The starting design is a 90-residue minibinder that lays its first and third helices along a largely helical stretch of its target, a MazG nucleotide pyrophosphohydrolase from the Terrabacteria group.

Target sequence: MSQPRPNAQPRPEALTFSDASARVDAYVSQFKEGYFPPLLLMARLSEEAGEVARVIAHENGKTPKPGEDAGDLELELADLLFVMICMANERGISLERGFARMMDKVEVRDANRWTRKDGEGA

Starting binder sequence: SFAGAIRVLIGLNKTFIRMFREHPKISPADKKLLVRMLTRIVSRLSKLLADVEDPNSPSTPEDHADEMDEIEALIKAFLREFHKIVMAVQ

Predicted structure:
Amino acid sequence: MSQPRPNAQPRPEALTFSDASARVDAYVSQFKEGYFPPLLLMARLSEEAGEVARVIAHENGKTPKPGEDAGDLELELADLLFVMICMANERGISLERGFARMMDKVEVRDANRWTRKDGEGA
Amino acid sequence: SFAGAIRVLIGLNKTFIRMFREHPKISPADKKLLVRMLTRIVSRLSKLLADVEDPNSPSTPEDHADEMDEIEALIKAFLREFHKIVMAVQ
């Protein structure tokens, strides 16, 4: 096997956007309420973005005190992703397609915006 | 970067203020409460951003983390109030 770091090995949990969407949908479907309305999901998105910002601030600014929770960036980013998947599922949006479109836009529009590694040889 | 995260939060909360003002089913009194809470959040985020980006600011990274803790508590309080209001309208 090997998708070694930086090229990771194959894993049964090689997660696609479709897999993540399905997993979140299966979880949310267990509850009578289902997906929250879009404006409430936006409020949750703001809260999770705040948690990410808080963790970054603590990484830069504080020695943890006993009992103090400095936070967990991996988990907070996952919480943020969970909310984005909920928004996409609620609206019937494909995050896979959206990401591909965004990468196409960035790779064309900003192809020479920054110094490229292969351009130094001139 | 932390400054970048603060900018994202400011944008999200400002966008939210605009969306609330246009919402047809939230009462004027509830809109006023929610906008007041969000305006306070945006104000504190903007101040924090200025402190973070000013090399002459006396604030320390530890001060910034403490302020972010306070701001996140305000965001959570807003989420609780908004949750109640949205669920009552449903």

The binder's first helix brings mostly hydrophobic side chains to a strip running from target Leu39 to Ala57. Its third helix meets a more charged surface that includes target Glu47, Glu51, Arg54 and Lys62. All structures here are predicted, and every binding outcome is computed from them rather than measured.

## Val86 to Ile

Swapping binder Val86 to Ile leaves the predicted hold on the target about as it was. On the third helix, valine only grazes target Pro37, while the longer isoleucine rests against target Leu40. The new contact brings no clear benefit, so the starting design remains the running best.

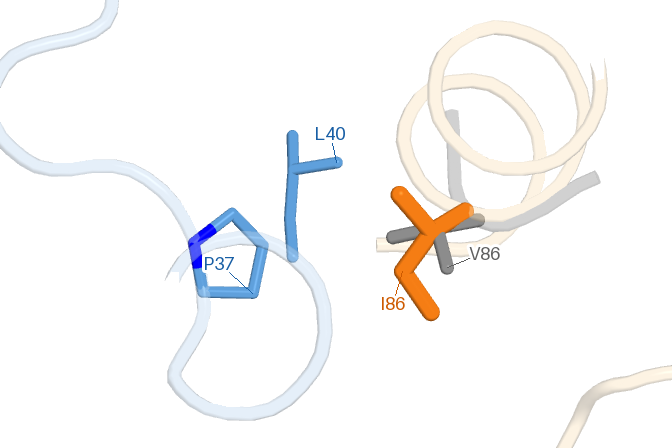
Binder Val86 to Ile near target Pro37 and Leu40, with the old side chain gray, the new one orange and target residues blue. Here and below, any dashes link polar atoms that lie close in one sampled model; the text goes by what most predictions agree on, which may be fewer bonds.

## Glu72 to Arg

The Glu72 to Arg mutant is expected to bind less avidly than the running best. This third-helix glutamate lies against target Gly50, Glu51 and Arg54, close to the negative charges of target Glu47 and Glu51. A positive charge looks attractive here, yet the variant cannot be placed reliably. Arginine may be too long, or be repelled by target Arg54. Glu72 stays.

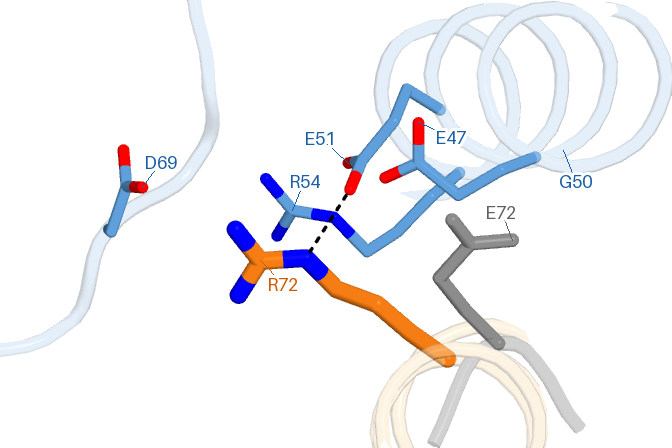
Binder Glu72 to Arg, with target Glu47, Gly50, Glu51 and Arg54.

## Ala65 to Leu

The binder with Ala65 to Leu is predicted to bind less avidly than the running best. Early in the third helix, alanine tucks against target Ala57, His58 and Lys62. With leucine, no dependable arrangement emerges, which suggests there is little room beyond a methyl group. The swap is dropped.

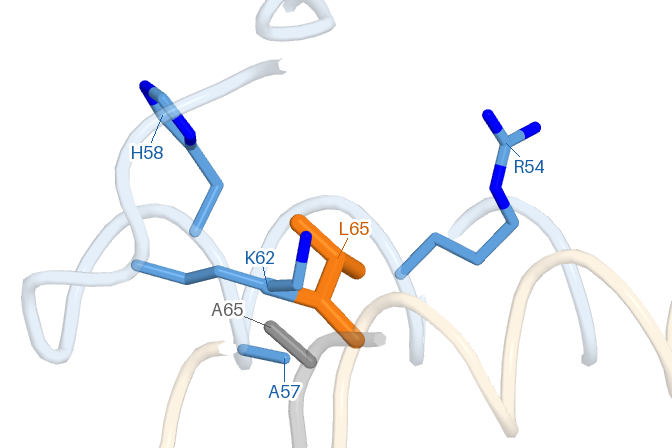
Binder Ala65 to Leu, with target Arg54, Ala57, His58 and Lys62.

## Phe16 to Leu

Carrying Phe16 to Leu, the design is modelled as a stronger binder than the running best. On the first helix, phenylalanine touches target Leu39, Met42 and Ala43. Leucine keeps the latter two, and binder Met87 gains a contact with target Pro37. A smaller hydrophobic side chain may let the helices settle more comfortably. This variant becomes the running best.

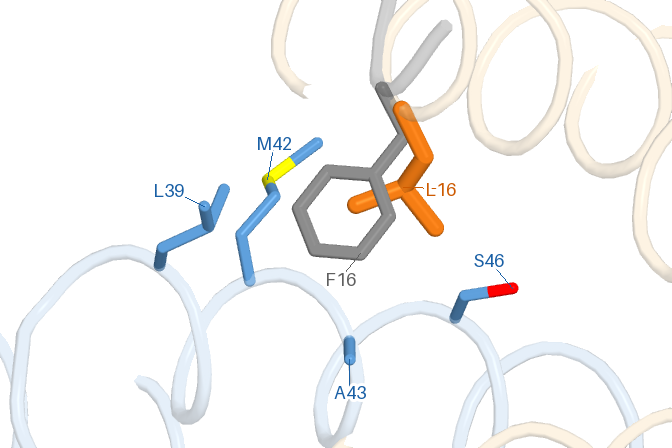
Binder Phe16 to Leu, with target Leu39, Met42, Ala43 and Ser46.

## Pro61 to Ile

Change Pro61 to Ile, and the binder is predicted to engage the target far less readily. Proline sits at the start of the third helix against target Asn60, whereas the isoleucine variant has no reliable placement. Proline often suits a helix's first turn, so the swap may disturb local shape as well as the contact. Pro61 is retained.

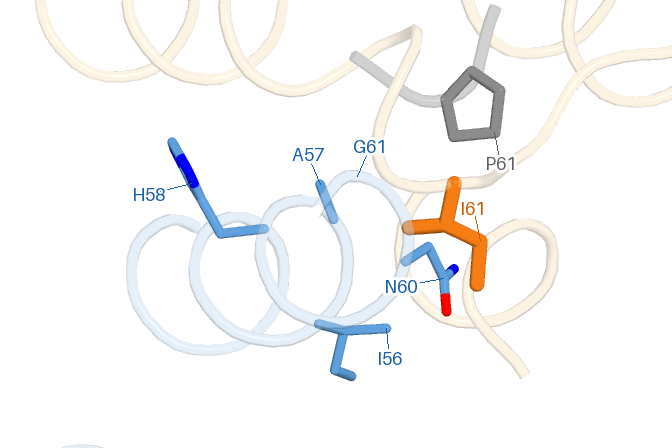
Binder Pro61 to Ile, laid onto the earlier design's pose, with target Ala57, His58, Asn60 and Gly61.

## Met68 to His

Met68 to His leaves the computed hold far looser than that of the running best. From the third helix, methionine stretches across target Ala53, Arg54 and Ala57. With histidine, the binder's position becomes uncertain. A rigid, polar ring is probably a poor substitute for a flexible, greasy chain over these alanines, and Met68 stays.

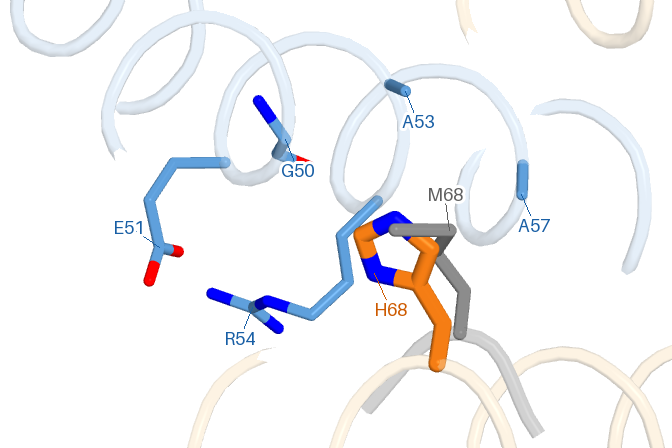
Binder Met68 to His, with target Ala53, Arg54 and Ala57.

## Leu12 to Trp, Met19 to Lys and Ala65 to His

The mutant combining Leu12 to Trp, Met19 to Lys and Ala65 to His is expected to bind far less avidly than the running best. On the first helix, Leu12 meets target Met42 and Ser46, and Met19 meets target Leu39. On the third, Ala65 meets target Ala57 and His58. The variant yields no trustworthy complex and is discarded. Added bulk or a charge beside a hydrophobic patch could be responsible, but no single swap can be blamed.

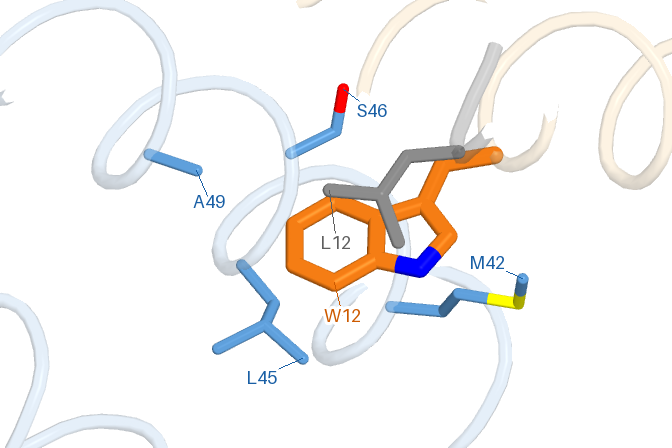
Binder Leu12 to Trp, with target Met42, Leu45, Ser46 and Ala49.

## Leu79 to Val

The binder with Leu79 to Val is predicted to bind more avidly than the running best. This third-helix leucine contacts target Ala43, Arg44 and Glu47. Valine gives up target Arg44, and binder Met87 loses target Pro37. Since contacts are lost, the gain may come from an easier fit of the shorter side chain. Val79 joins Leu16 in the running best.

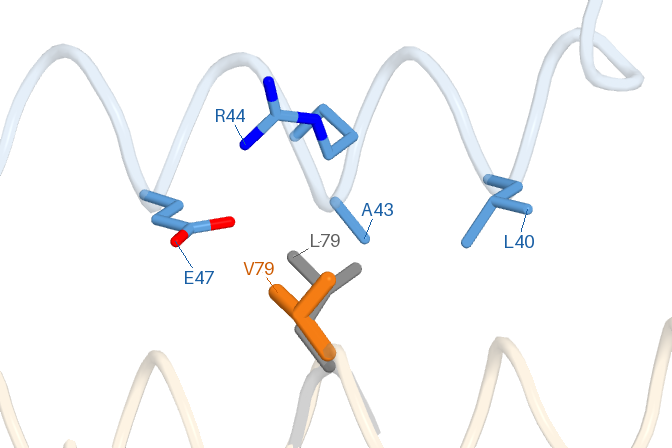
Binder Leu79 to Val, with target Leu40, Ala43, Arg44 and Glu47.

## Glu72 to Gln

Carrying Glu72 to Gln, the design is computed to bind much like the running best. Glutamine still lies against target Gly50, Glu51 and Arg54, sheds the like-charge pairing, and hydrogen bonds to target Glu51 and the backbone of target Glu47. These contacts look better and do not explain the flat result. The swap is not kept.

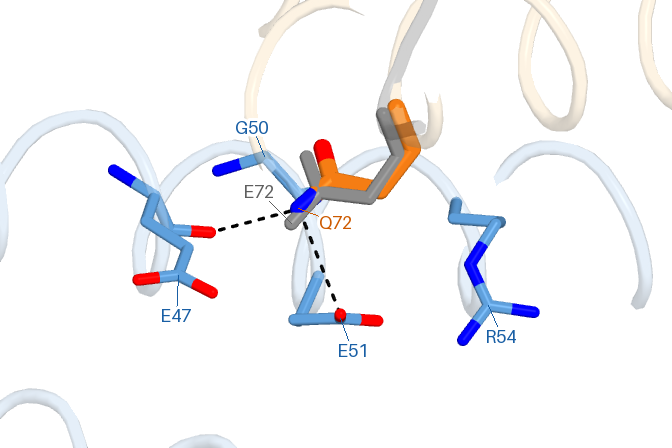
Binder Glu72 to Gln, with target Glu47, Gly50, Glu51 and Arg54.

## Ile75 to Val

Shorten Ile75 to Val, and the binder is expected to engage the target less readily. Both side chains reach from the third helix to target Glu47, though valine presumably covers less of it. Elsewhere, binder Asp66 comes near the like charge of target Glu68, while binder Lys76 gains a salt bridge to target Glu47. With such mixed changes, the cause is uncertain. Ile75 stays.

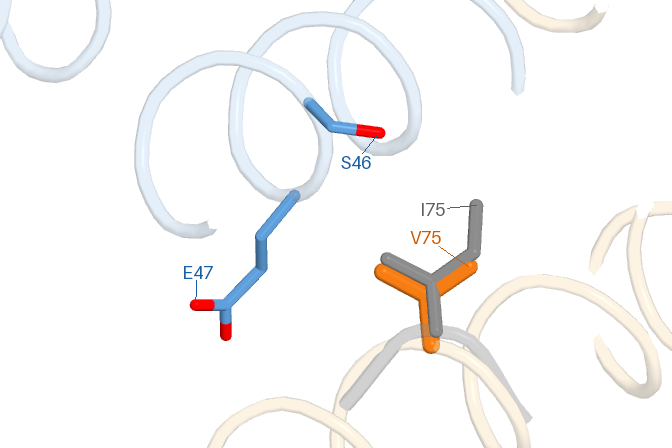
Binder Ile75 to Val, with target Ser46 and Glu47.

## Ala65 to Leu, alongside Leu16 and Val79

In this background, Ala65 to Leu leaves the predicted hold far looser than that of the running best. Leucine keeps alanine's contacts with target Ala57 and His58 but loses target Lys62. Binder Asp66 also loses its salt bridge to that lysine, and binder Asp69 no longer nestles against target Arg54 and His58. The extra bulk seems to pry this part of the helix away, consistent with the earlier leucine variant. Ala65 is retained.

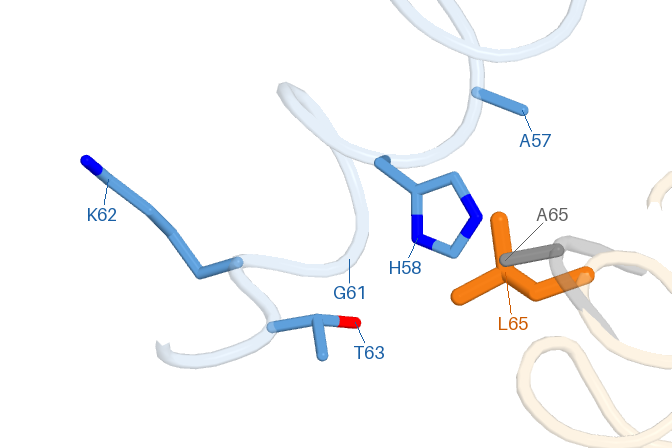
Binder Ala65 to Leu, with target Ala57, His58, Gly61, Lys62 and Thr63.

## Asp66 to Phe

The Asp66 to Phe mutant is expected to bind about as the running best does. On the third helix, aspartate forms a salt bridge with target Lys62, while phenylalanine finds no lasting partner. Binder Glu62 also leaves that lysine, and binder Phe2 gains contact with target Ala53. The salt bridge appears dispensable, but the swap offers no advantage and is not kept.

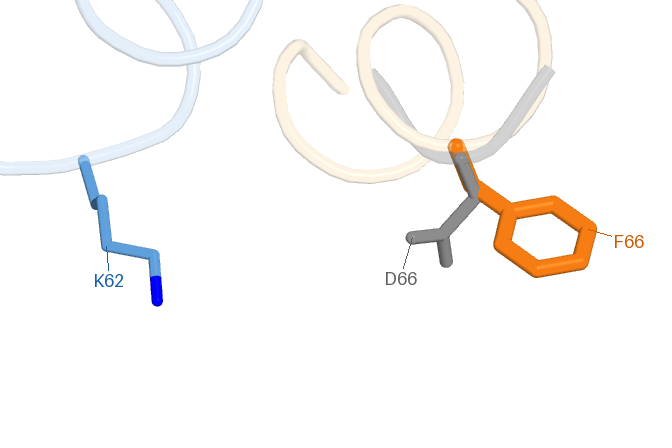
Binder Asp66 to Phe, with target Lys62.

## His83 to Ile

The binder with His83 to Ile is predicted to bind about as avidly as the running best. Late in the third helix, histidine touches target Phe36 and Leu40. Isoleucine keeps only the leucine contact, while binder Lys76 gains a salt bridge to target Glu47. The changes may offset each other, and His83 stays.

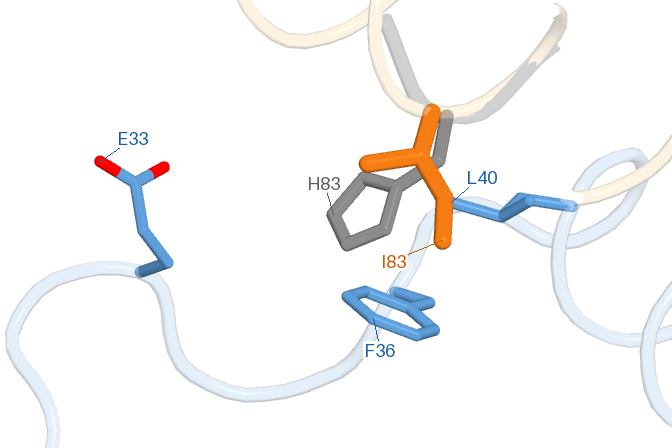
Binder His83 to Ile, with target Glu33, Phe36 and Leu40.

## Phe20 to Thr, Val79 to Thr and Phe82 to Ala

Carrying Phe20 to Thr, Val79 to Thr and Phe82 to Ala, the design is modelled as a stronger binder than the running best. Phe20, on the first helix, leans on target Leu39, which threonine only brushes. Phe82, on the third, covers target Leu39, Leu40 and Ala43, whereas alanine just reaches target Leu40. Thr79 trades valine's contacts with target Ala43 and Glu47 for a hydrogen bond to that glutamate.

Elsewhere, binder Phe2, Leu12 and Met19 gain contacts with target Ala53, Met42 and Pro38, respectively. Binder Glu62 and Asp66 release target Lys62, and binder Glu72 is no longer close to target Glu47. Removing the rings may let the first helix seat more closely, though this variant cannot apportion the credit. All three swaps enter the running best.

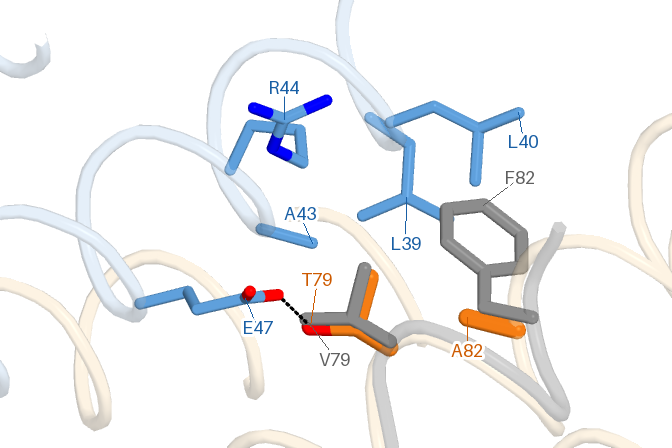
Binder Val79 to Thr and Phe82 to Ala, with target Leu39, Leu40, Ala43, Arg44 and Glu47.

## Thr79 to Val

Return Thr79 to Val, and the binder is predicted to engage the target much as before. The hydrogen bond to target Glu47 gives way to nonpolar contact with target Ala43 and Glu47, and binder Glu72 again nears the latter's charge. The preceding gain therefore probably owes more to one or both phenylalanine swaps than to this bond. Thr79 stays.

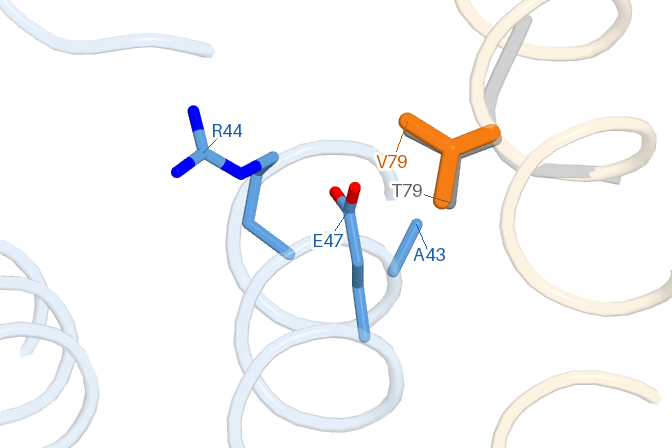
Binder Thr79 to Val, with target Ala43, Arg44 and Glu47.

## Leu9 to Ile

Leu9 to Ile leaves the computed hold about level with that of the running best. Either first-helix side chain covers target Ala49 and Gly50. Binder Met68 trades target Ala57 for Gly50, and binder Leu12 loses target Met42. The site seems to tolerate both shapes, and Leu9 is retained.

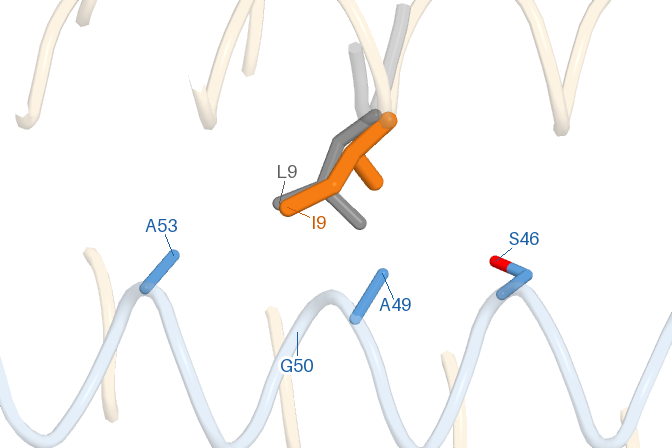
Binder Leu9 to Ile, with target Ser46, Ala49, Gly50 and Ala53.

## Ile6 to Leu, Thr20 to Val and Glu72 to Gln

The mutant combining Ile6 to Leu, Thr20 to Val and Glu72 to Gln is expected to bind about as the running best does. Position 6, on the first helix, makes no persistent target contact with either residue. Val20 rests on target Leu39, which threonine only skims. Gln72 keeps glutamate's neighbours and again replaces like-charge proximity with hydrogen bonds to target Glu51 and the backbone of target Glu47. Together the swaps bring no evident gain, and none is kept.

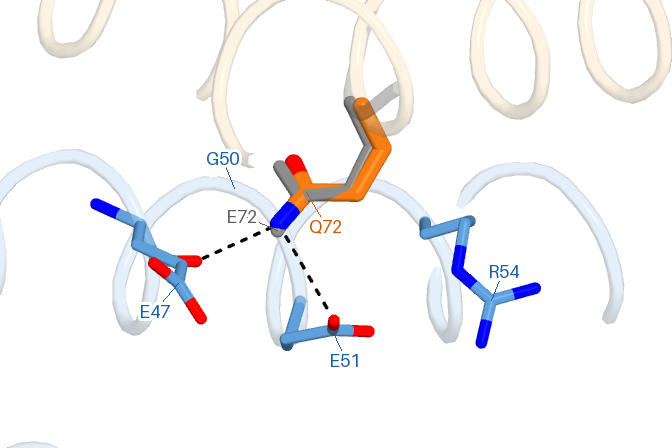
Binder Glu72 to Gln beside target Glu47, Gly50, Glu51 and Arg54.

## The resulting design and what the predictions favor

The best design overall differs from the start by Phe16 to Leu, Phe20 to Thr, Leu79 to Thr and Phe82 to Ala. It is predicted to bind far better than the starting design, and its interface is modelled with confidence.

Final binder sequence: SFAGAIRVLIGLNKTLIRMTREHPKISPADKKLLVRMLTRIVSRLSKLLADVEDPNSPSTPEDHADEMDEIEALIKAFTREAHKIVMAVQ

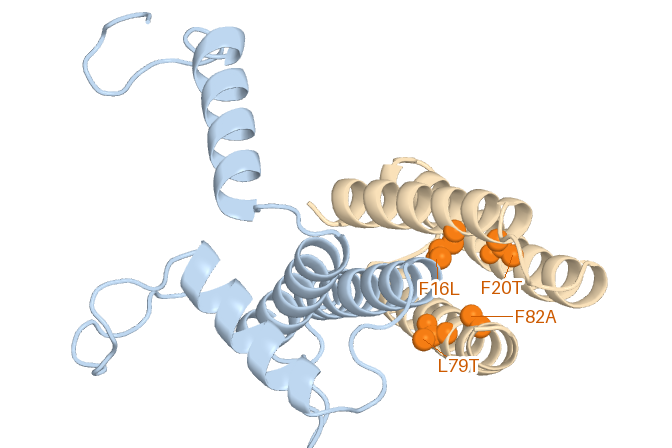
The whole final complex, with the target pale blue, the binder pale orange and side chains that differ from the start as orange spheres.

The predictions favor a binder that covers the target's alanine- and glycine-bearing face with hydrophobic side chains of mostly moderate size. On the binder's first helix, that means leucine or isoleucine at 9 and leucine at 16, supported by Phe2, Ala5, Leu12 and Met19. On the third, they favor proline at 61, a small alanine at 65, flexible methionine at 68, isoleucine over valine at 75, and compact valine or threonine at 79. Smaller residues at binder positions 20 and 82 are favored together, although their separate effects are unknown.

Polar contacts complete the modelled interface: binder Asn13 with target Ser46, binder Asp69 with target Arg54 and His58, and binder Lys76 with target Glu51. No swap tests these directly. Added hydrogen bonds at binder positions 72 and 79 bring no clear predicted gain, and either glutamate or glutamine serves at 72.

The predictions argue against bulk at binder position 65, isoleucine at 61, histidine at 68 and arginine at 72. Against this target, they appear to reward side chains that let both helices lie close more than those that simply add contacts.